The binder covered a largely helical face of acyl carrier protein, where nonpolar side chains lie among acidic residues and loops.

Target sequence: MTTTADTILTEITGMLVEIVGDEFLLSEEVTMRTTFNEDLALESIEFVALAELLHHRYGSDVDLMGFLAEKDMDAILAMSVGELVTHIGRVTHTSLARAASASAPAAPAIPAAPSPSPTPAG

Starting binder sequence: SSMSKEEKKKKIEKLKKQIIKEFKDNGYDEEEAKSILKEFIENIPEDPEEQAKKVDEQLKEIDPDSKIIRKIRLILLILLVLLKKYKNN

Here is the predicted structure of the unmutated complex.
Amino acid sequence: MTTTADTILTEITGMLVEIVGDEFLLSEEVTMRTTFNEDLALESIEFVALAELLHHRYGSDVDLMGFLAEKDMDAILAMSVGELVTHIGRVTHTSLARAASASAPAAPAIPAAPSPSPTPAG
Amino acid sequence: SSMSKEEKKKKIEKLKKQIIKEFKDNGYDEEEAKSILKEFIENIPEDPEEQAKKVDEQLKEIDPDSKIIRKIRLILLILLVLLKKYKNN
Repeated sequence: MTTTADTILTEITGMLVEIVGDEFLLSEEVTMRTTFNEDLALESIEFVALAELLHHRYGSDVDLMGFLAEKDMDAILAMSVGELVTHIGRVTHTSLARAASASAPAAPAIPAAPSPSPTPAG
Repeated sequence: SSMSKEEKKKKIEKLKKQIIKEFKDNGYDEEEAKSILKEFIENIPEDPEEQAKKVDEQLKEIDPDSKIIRKIRLILLILLVLLKKYKNN
């Protein structure tokens, strides 16, 4: 079940490339352990851009600024890409499960566009 | 998020204290730290992009290398976002 996390990580990496340019990211690979503050060193405007891309891709249940605001300062400063990936996977999986099982929530039903990465065979 | 109004108020005050402490740890006296923070939290724009620009531009004036104050850049953004949302409640 790591396929969902790998897909989300790939999508976040693409968003980061879009925001900061691939020239900046080519010197470091983005992994689940990459930190936003120390490794990526995003400016505030880049965080807002990321929050907007996440909202558009995953829907209103993914709220980056709200997720960060619930954390202590030390946790905010140390947050990794992997923590965000896990959060998104959890939120989106819960929404899909509730929609499938009997509730009629307004969860995103189908990906509006294919992922830039193909789904792994299997 | 799931934070109540009371939790937001508490978080805001904690963040303010931590920001002041970080400035003092980096060579500002308490009056300077309070004055700088006051300028960040006054006249917060409605638009999140403008909030982020305010943080980035004002920090560049204070710390052009972004070495010492980089830690608090995200904290300041979160503070401004919370203050704006709290005011609207």

Binder helix 4 lay across the target's nonpolar residues, helix 3 met the region around target S44, and helix 1 approached target K71 to M73. All structures and outcomes were computed, not measured. Each variant carried mutations in the binder and was compared with the baseline, the best design up to that point.

## Variant 1: K11Q

K11Q was predicted to strengthen binding. In helix 1, lysine had hydrogen-bonded to the backbone of target K71. Glutamine kept that bond and also lay against target A69, bonding to its backbone. A neutral amide may suit these exposed backbone groups better than a long, charged side chain. This variant became the baseline.

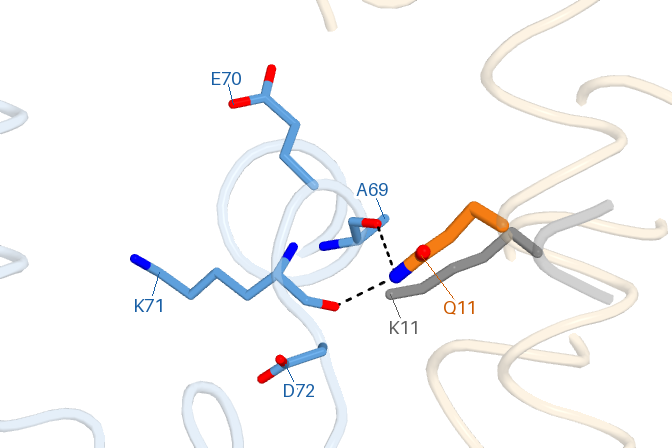
K11Q beside target A69, E70, K71 and D72, with the old side chain gray, the new one orange and target residues blue. Each close-up shows one of several predicted models, with close polar atoms joined by dashes; the text follows the consensus of the predictions, so the two can differ.

## Variant 2: E22D

When E22D was introduced, the modelled complex was much weaker. Both acids touched target M73 from helix 1. Binder P48 gained contact with target V48, but binder M3 left target E70 and binder Q11 lost its bond to target K71. The shorter side chain may have shifted the binder.

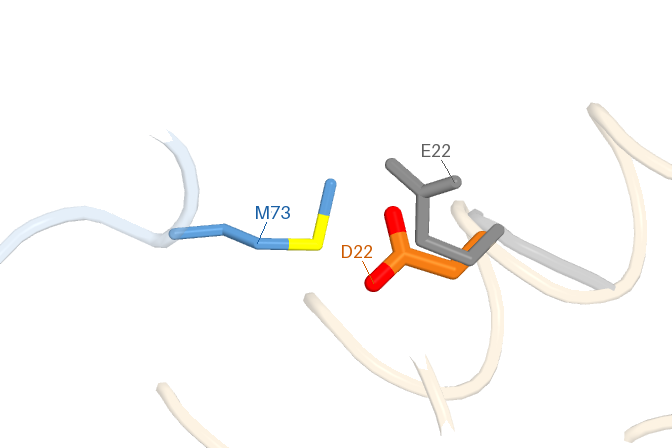
E22D near target M73, with the old binder overlaid on the new pose.

## Variant 3: M3L

M3L appeared to hurt predicted binding severely. Methionine in the N-terminal loop had rested against target E70, whereas leucine found no lasting partner, and binder Q11 again lost its bond to target K71. Branched leucine may lack the reach and flexibility needed here.

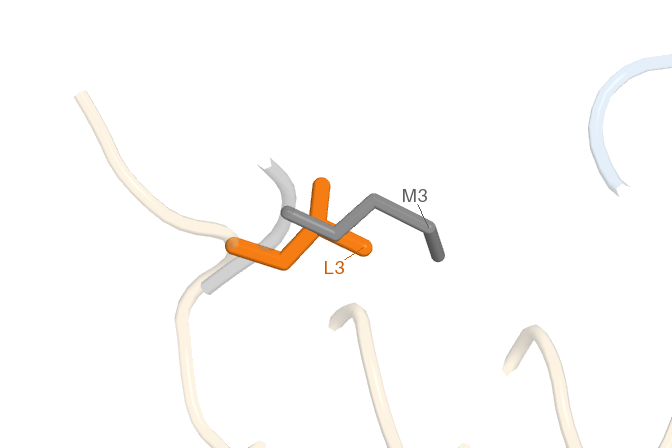
M3L with the old binder overlaid on the new pose and no target residue close enough to draw.

## Variant 4: K14F/R73H

K14F/R73H was computed to be highly unfavorable. Position 14 in helix 1 lost its marginal contact with target D72, while position 73 in helix 4 exchanged contact with target E43 for a hydrogen bond to target S44. The binder's M3 and Q11 contacts with target E70 and K71 also disappeared. Neither mutation was tested alone.

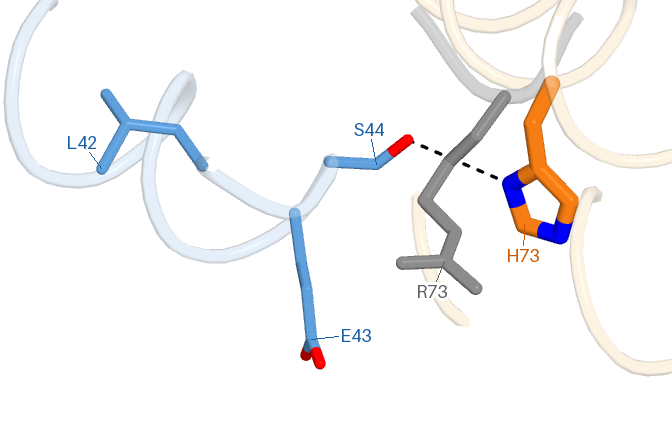
R73H beside target L42, E43 and S44.

## Variant 5: Q11L/L77M

The predicted effect of Q11L/L77M was to weaken binding greatly. The binder could no longer be placed reliably, so new contacts were unknown. Leucine cannot make the side-chain hydrogen bonds of binder Q11, and methionine replaced a helix 4 leucine fitted against target S44, V48 and M65. Either could have been responsible.

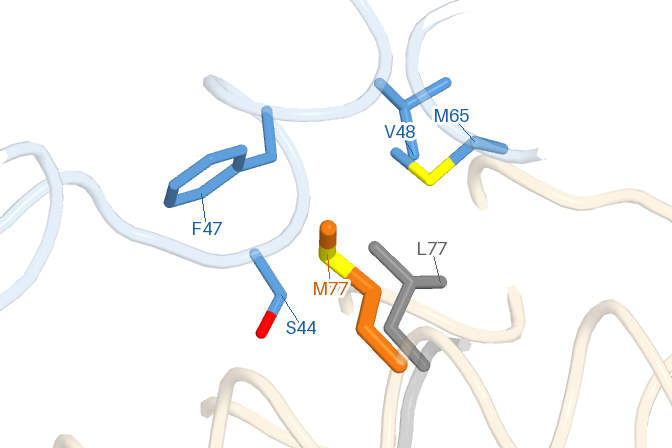
L77M among target S44, F47, V48 and M65.

## Variant 6: E22Y

With E22Y, the modelled complex was tighter. Tyrosine kept the contact with target M73, which binder I72 now also touched. An aromatic ring plausibly covers methionine better than either acid did. This variant became the baseline.

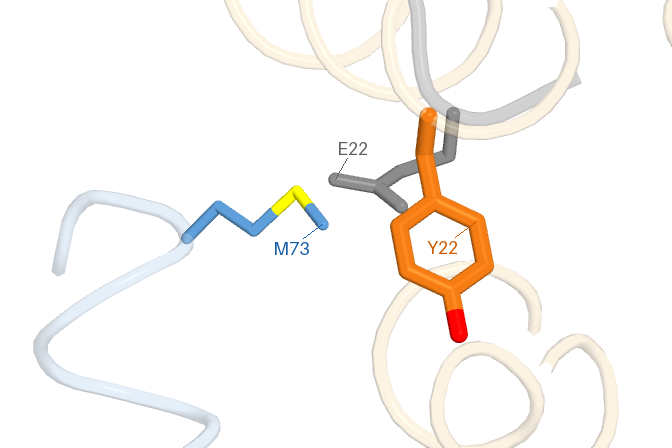
E22Y beside target M73.

## Variant 7: L74Y/I78T

L74Y/I78T seemed to harm predicted binding badly, leaving the binder's placement uncertain. In helix 4, L74 had met target F47 and I76, and I78 had met target M65, L68 and A69. Both mutations brought hydroxyl groups to this nonpolar patch, and tyrosine added bulk, but their effects could not be separated.

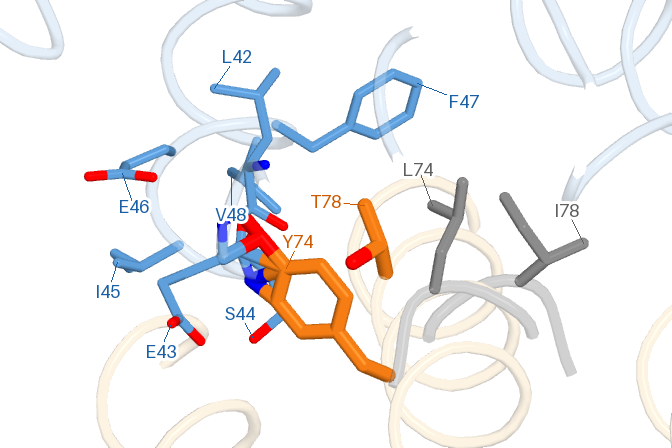
L74Y/I78T with target residues L42 through V48.

## Variant 8: K71Q/L82F

K71Q/L82F was strongly unfavorable in the prediction. Binder K71 in helix 4 had formed a salt bridge with target E38, whereas glutamine only grazed target N37 and L77. Further along the helix, phenylalanine retained leucine's contact with target A69. The lost charge pair was a plausible cause, although the larger ring may also have mattered.

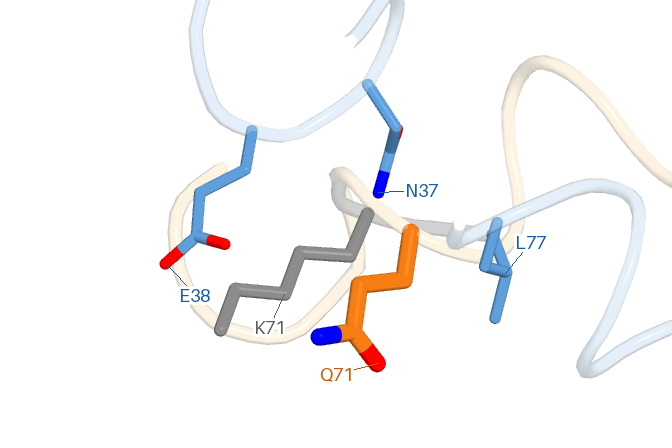
K71Q near target N37, E38 and L77.

## Variant 9: L82M

L82M was predicted to weaken binding. Both side chains lay against target A69, so the contacts did not explain the decline. Leucine's shape may simply fit better.

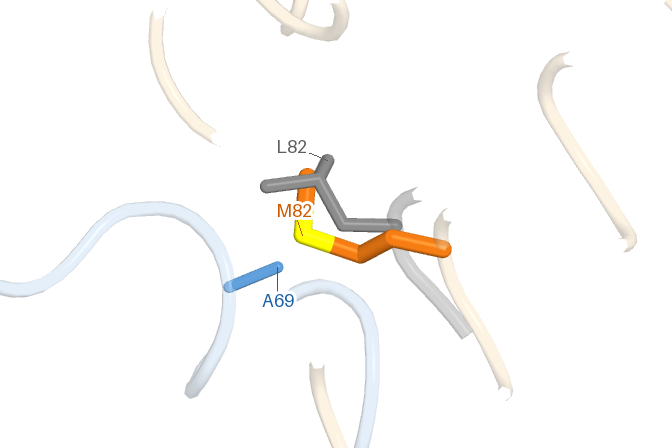
L82M beside target A69.

## Variant 10: Y22L/A52N

Introducing Y22L/A52N gave a much weaker modelled complex with no dependable binding position. The pair removed the aromatic ring beside target M73 and enlarged a helix 3 alanine that had sat against target S44 and I45.

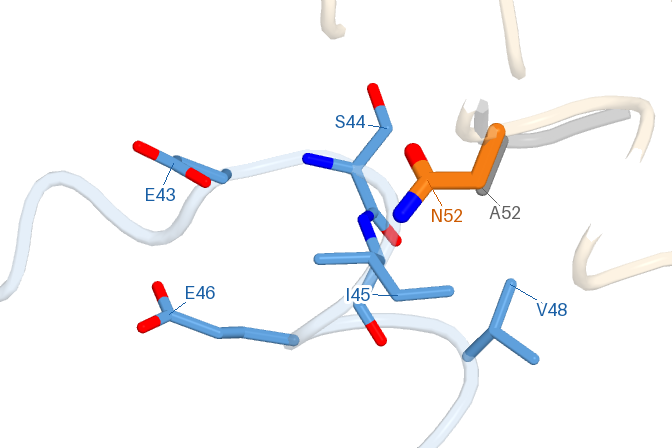
A52N with target E43, S44, I45, E46 and V48, the variant overlaid on the earlier design's pose.

## Variant 11: A52N

A52N alone appeared to hurt predicted binding severely. Asparagine touched target I45 but no longer S44, which binder L74 now contacted and hydrogen-bonded through backbone. The binder's M3 and Q11 lost contacts with target E70 and K71. The larger, polar residue probably displaced the binder, and could by itself account for much of the preceding variant's decline.

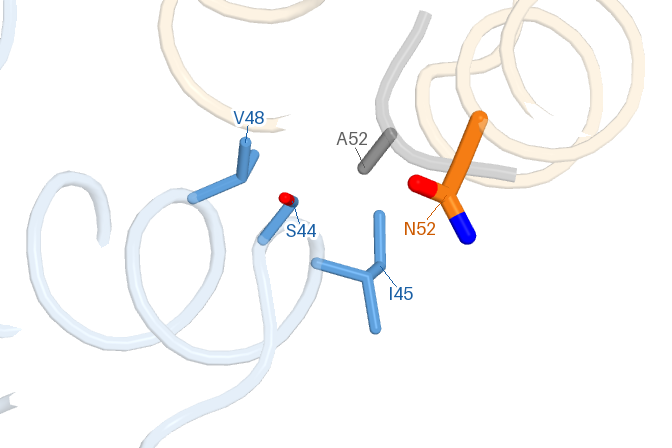
A52N beside target S44, I45 and V48.

## Variant 12: L77F/I78V

L77F/I78V was computed to be unfavorable. Phenylalanine kept leucine's contacts with target S44, V48 and M65, while the shorter valine retained target L68 and A69 but lost M65. Crowding by the ring or the lost contact could have contributed.

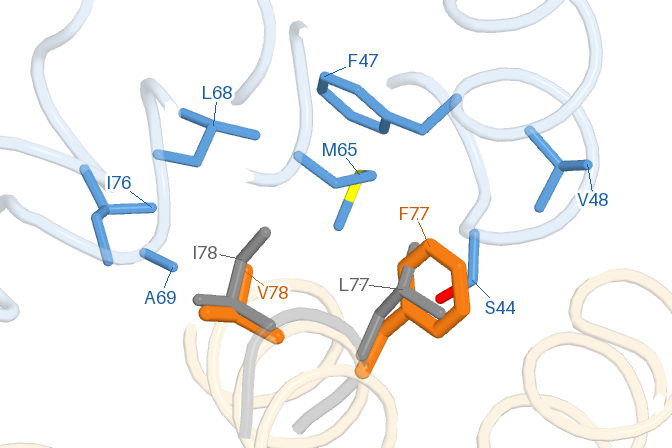
L77F/I78V among target S44, F47, V48, M65, L68, A69 and I76.

## Variant 13: R73N/I78V

The predicted effect of R73N/I78V was to strengthen binding. Asparagine kept arginine's hydrogen bond to the backbone of target L42, gave up contact with target E43 and added hydrogen bonds to target S44, including through backbone. Valine again lost target M65. A compact amide may fit this turn well, and valine's presence here suggested that L77F had been the earlier liability, although none of these mutations was isolated. Both R73N and I78V entered the baseline.

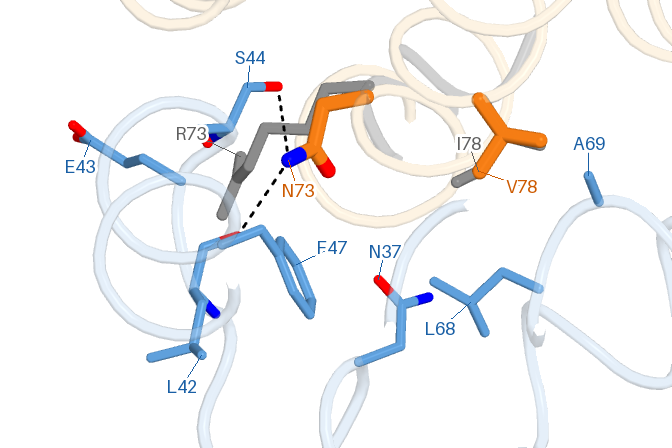
R73N/I78V with target N37, L42, E43, S44, F47, L68 and A69.

## Variant 14: K14R/I75F

When K14R/I75F was introduced, the modelled complex was far weaker. Arginine remained at the fringe of target D72, and phenylalanine in helix 4 kept isoleucine's contacts with target M73, I76 and L77. Binder P48 gained target V48, but helix 3 lost contacts with target V48 and S44, including a hydrogen bond from binder D56. The bulkier ring may have tilted the binder, though arginine could not be excluded.

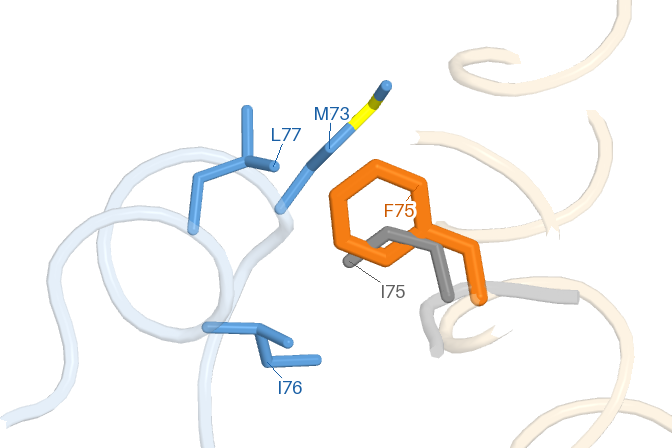
I75F beside target M73, I76 and L77.

## Variant 15: L15N/E49K

L15N/E49K seemed to hurt predicted binding. In helix 3, lysine kept the contact with target I45 and replaced a likely repulsion from target E52 with a salt bridge. In helix 1, asparagine lost leucine's faint contacts with target K71 and M73. Binder M3 left target A69, and binder Q11 and Q18 lost bonds to the backbone of target A69 and M73. Disruption along helix 1 may have outweighed the new charge pair.

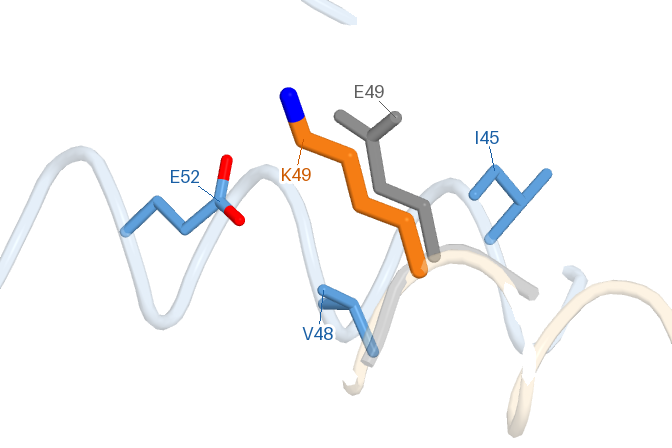
E49K near target I45, V48 and E52.

## Variant 16: S1Y/L82A

S1Y/L82A was predicted to be highly unfavorable. The N-terminal residue only skimmed target E70 before and after, while alanine nearly lost leucine's contact with target A69. New contacts elsewhere, including a salt bridge between binder K14 and target D72, came with losses for binder M3, A52 and V55. Shortening L82 may have unsettled the interface, but it was not tested alone.

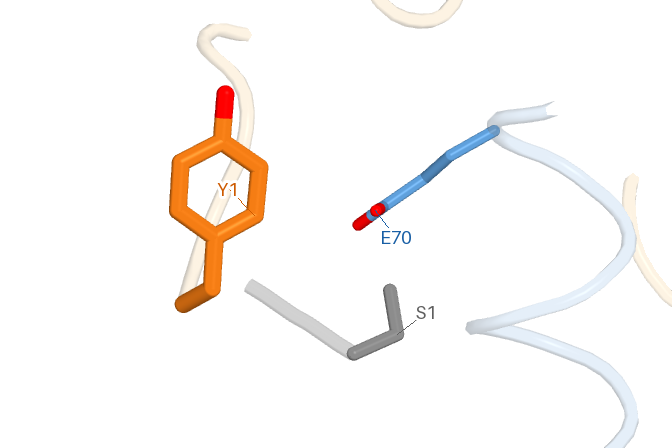
S1Y near target E70, with the old binder overlaid on the new pose.

## What the target favors

The best design was variant 13, carrying K11Q/E22Y/R73N/I78V. It had a confidently modelled interface and far better predicted binding than the start.

Final binder sequence: SSMSKEEKKKQIEKLKKQIIKYFKDNGYDEEEAKSILKEFIENIPEDPEEQAKKVDEQLKEIDPDSKIIRKINLILLVLLVLLKKYKNN

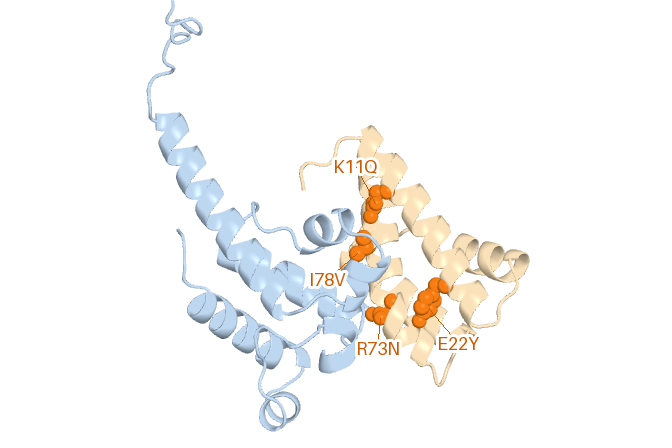
The final complex, with the target pale blue, the binder pale orange and side chains that differ from the start as orange spheres.

The predictions favored an aliphatic face on helix 4, with binder L74, I75, L77, V78 and L82 covering the target's nonpolar patch, including F47, V48, M65, L68, A69 and I76. Every variant placing an aromatic residue there fared worse, though always alongside another mutation. A ring was instead favored at binder position 22, beside target M73, and flexible methionine at position 3.

Around this core, the predictions favored hydrogen bonds to the target's loops: glutamine at binder position 11 and, with valine at 78, asparagine at 73. The best design also kept binder D56 bonded to target S44 and I45, and binder K71 and K85 paired with target E38 and D63. The predictions argued against replacing the small A52 with asparagine, shortening the acid at position 22 or exchanging L82 for methionine, and a new salt bridge did not rescue variants that lost contacts elsewhere.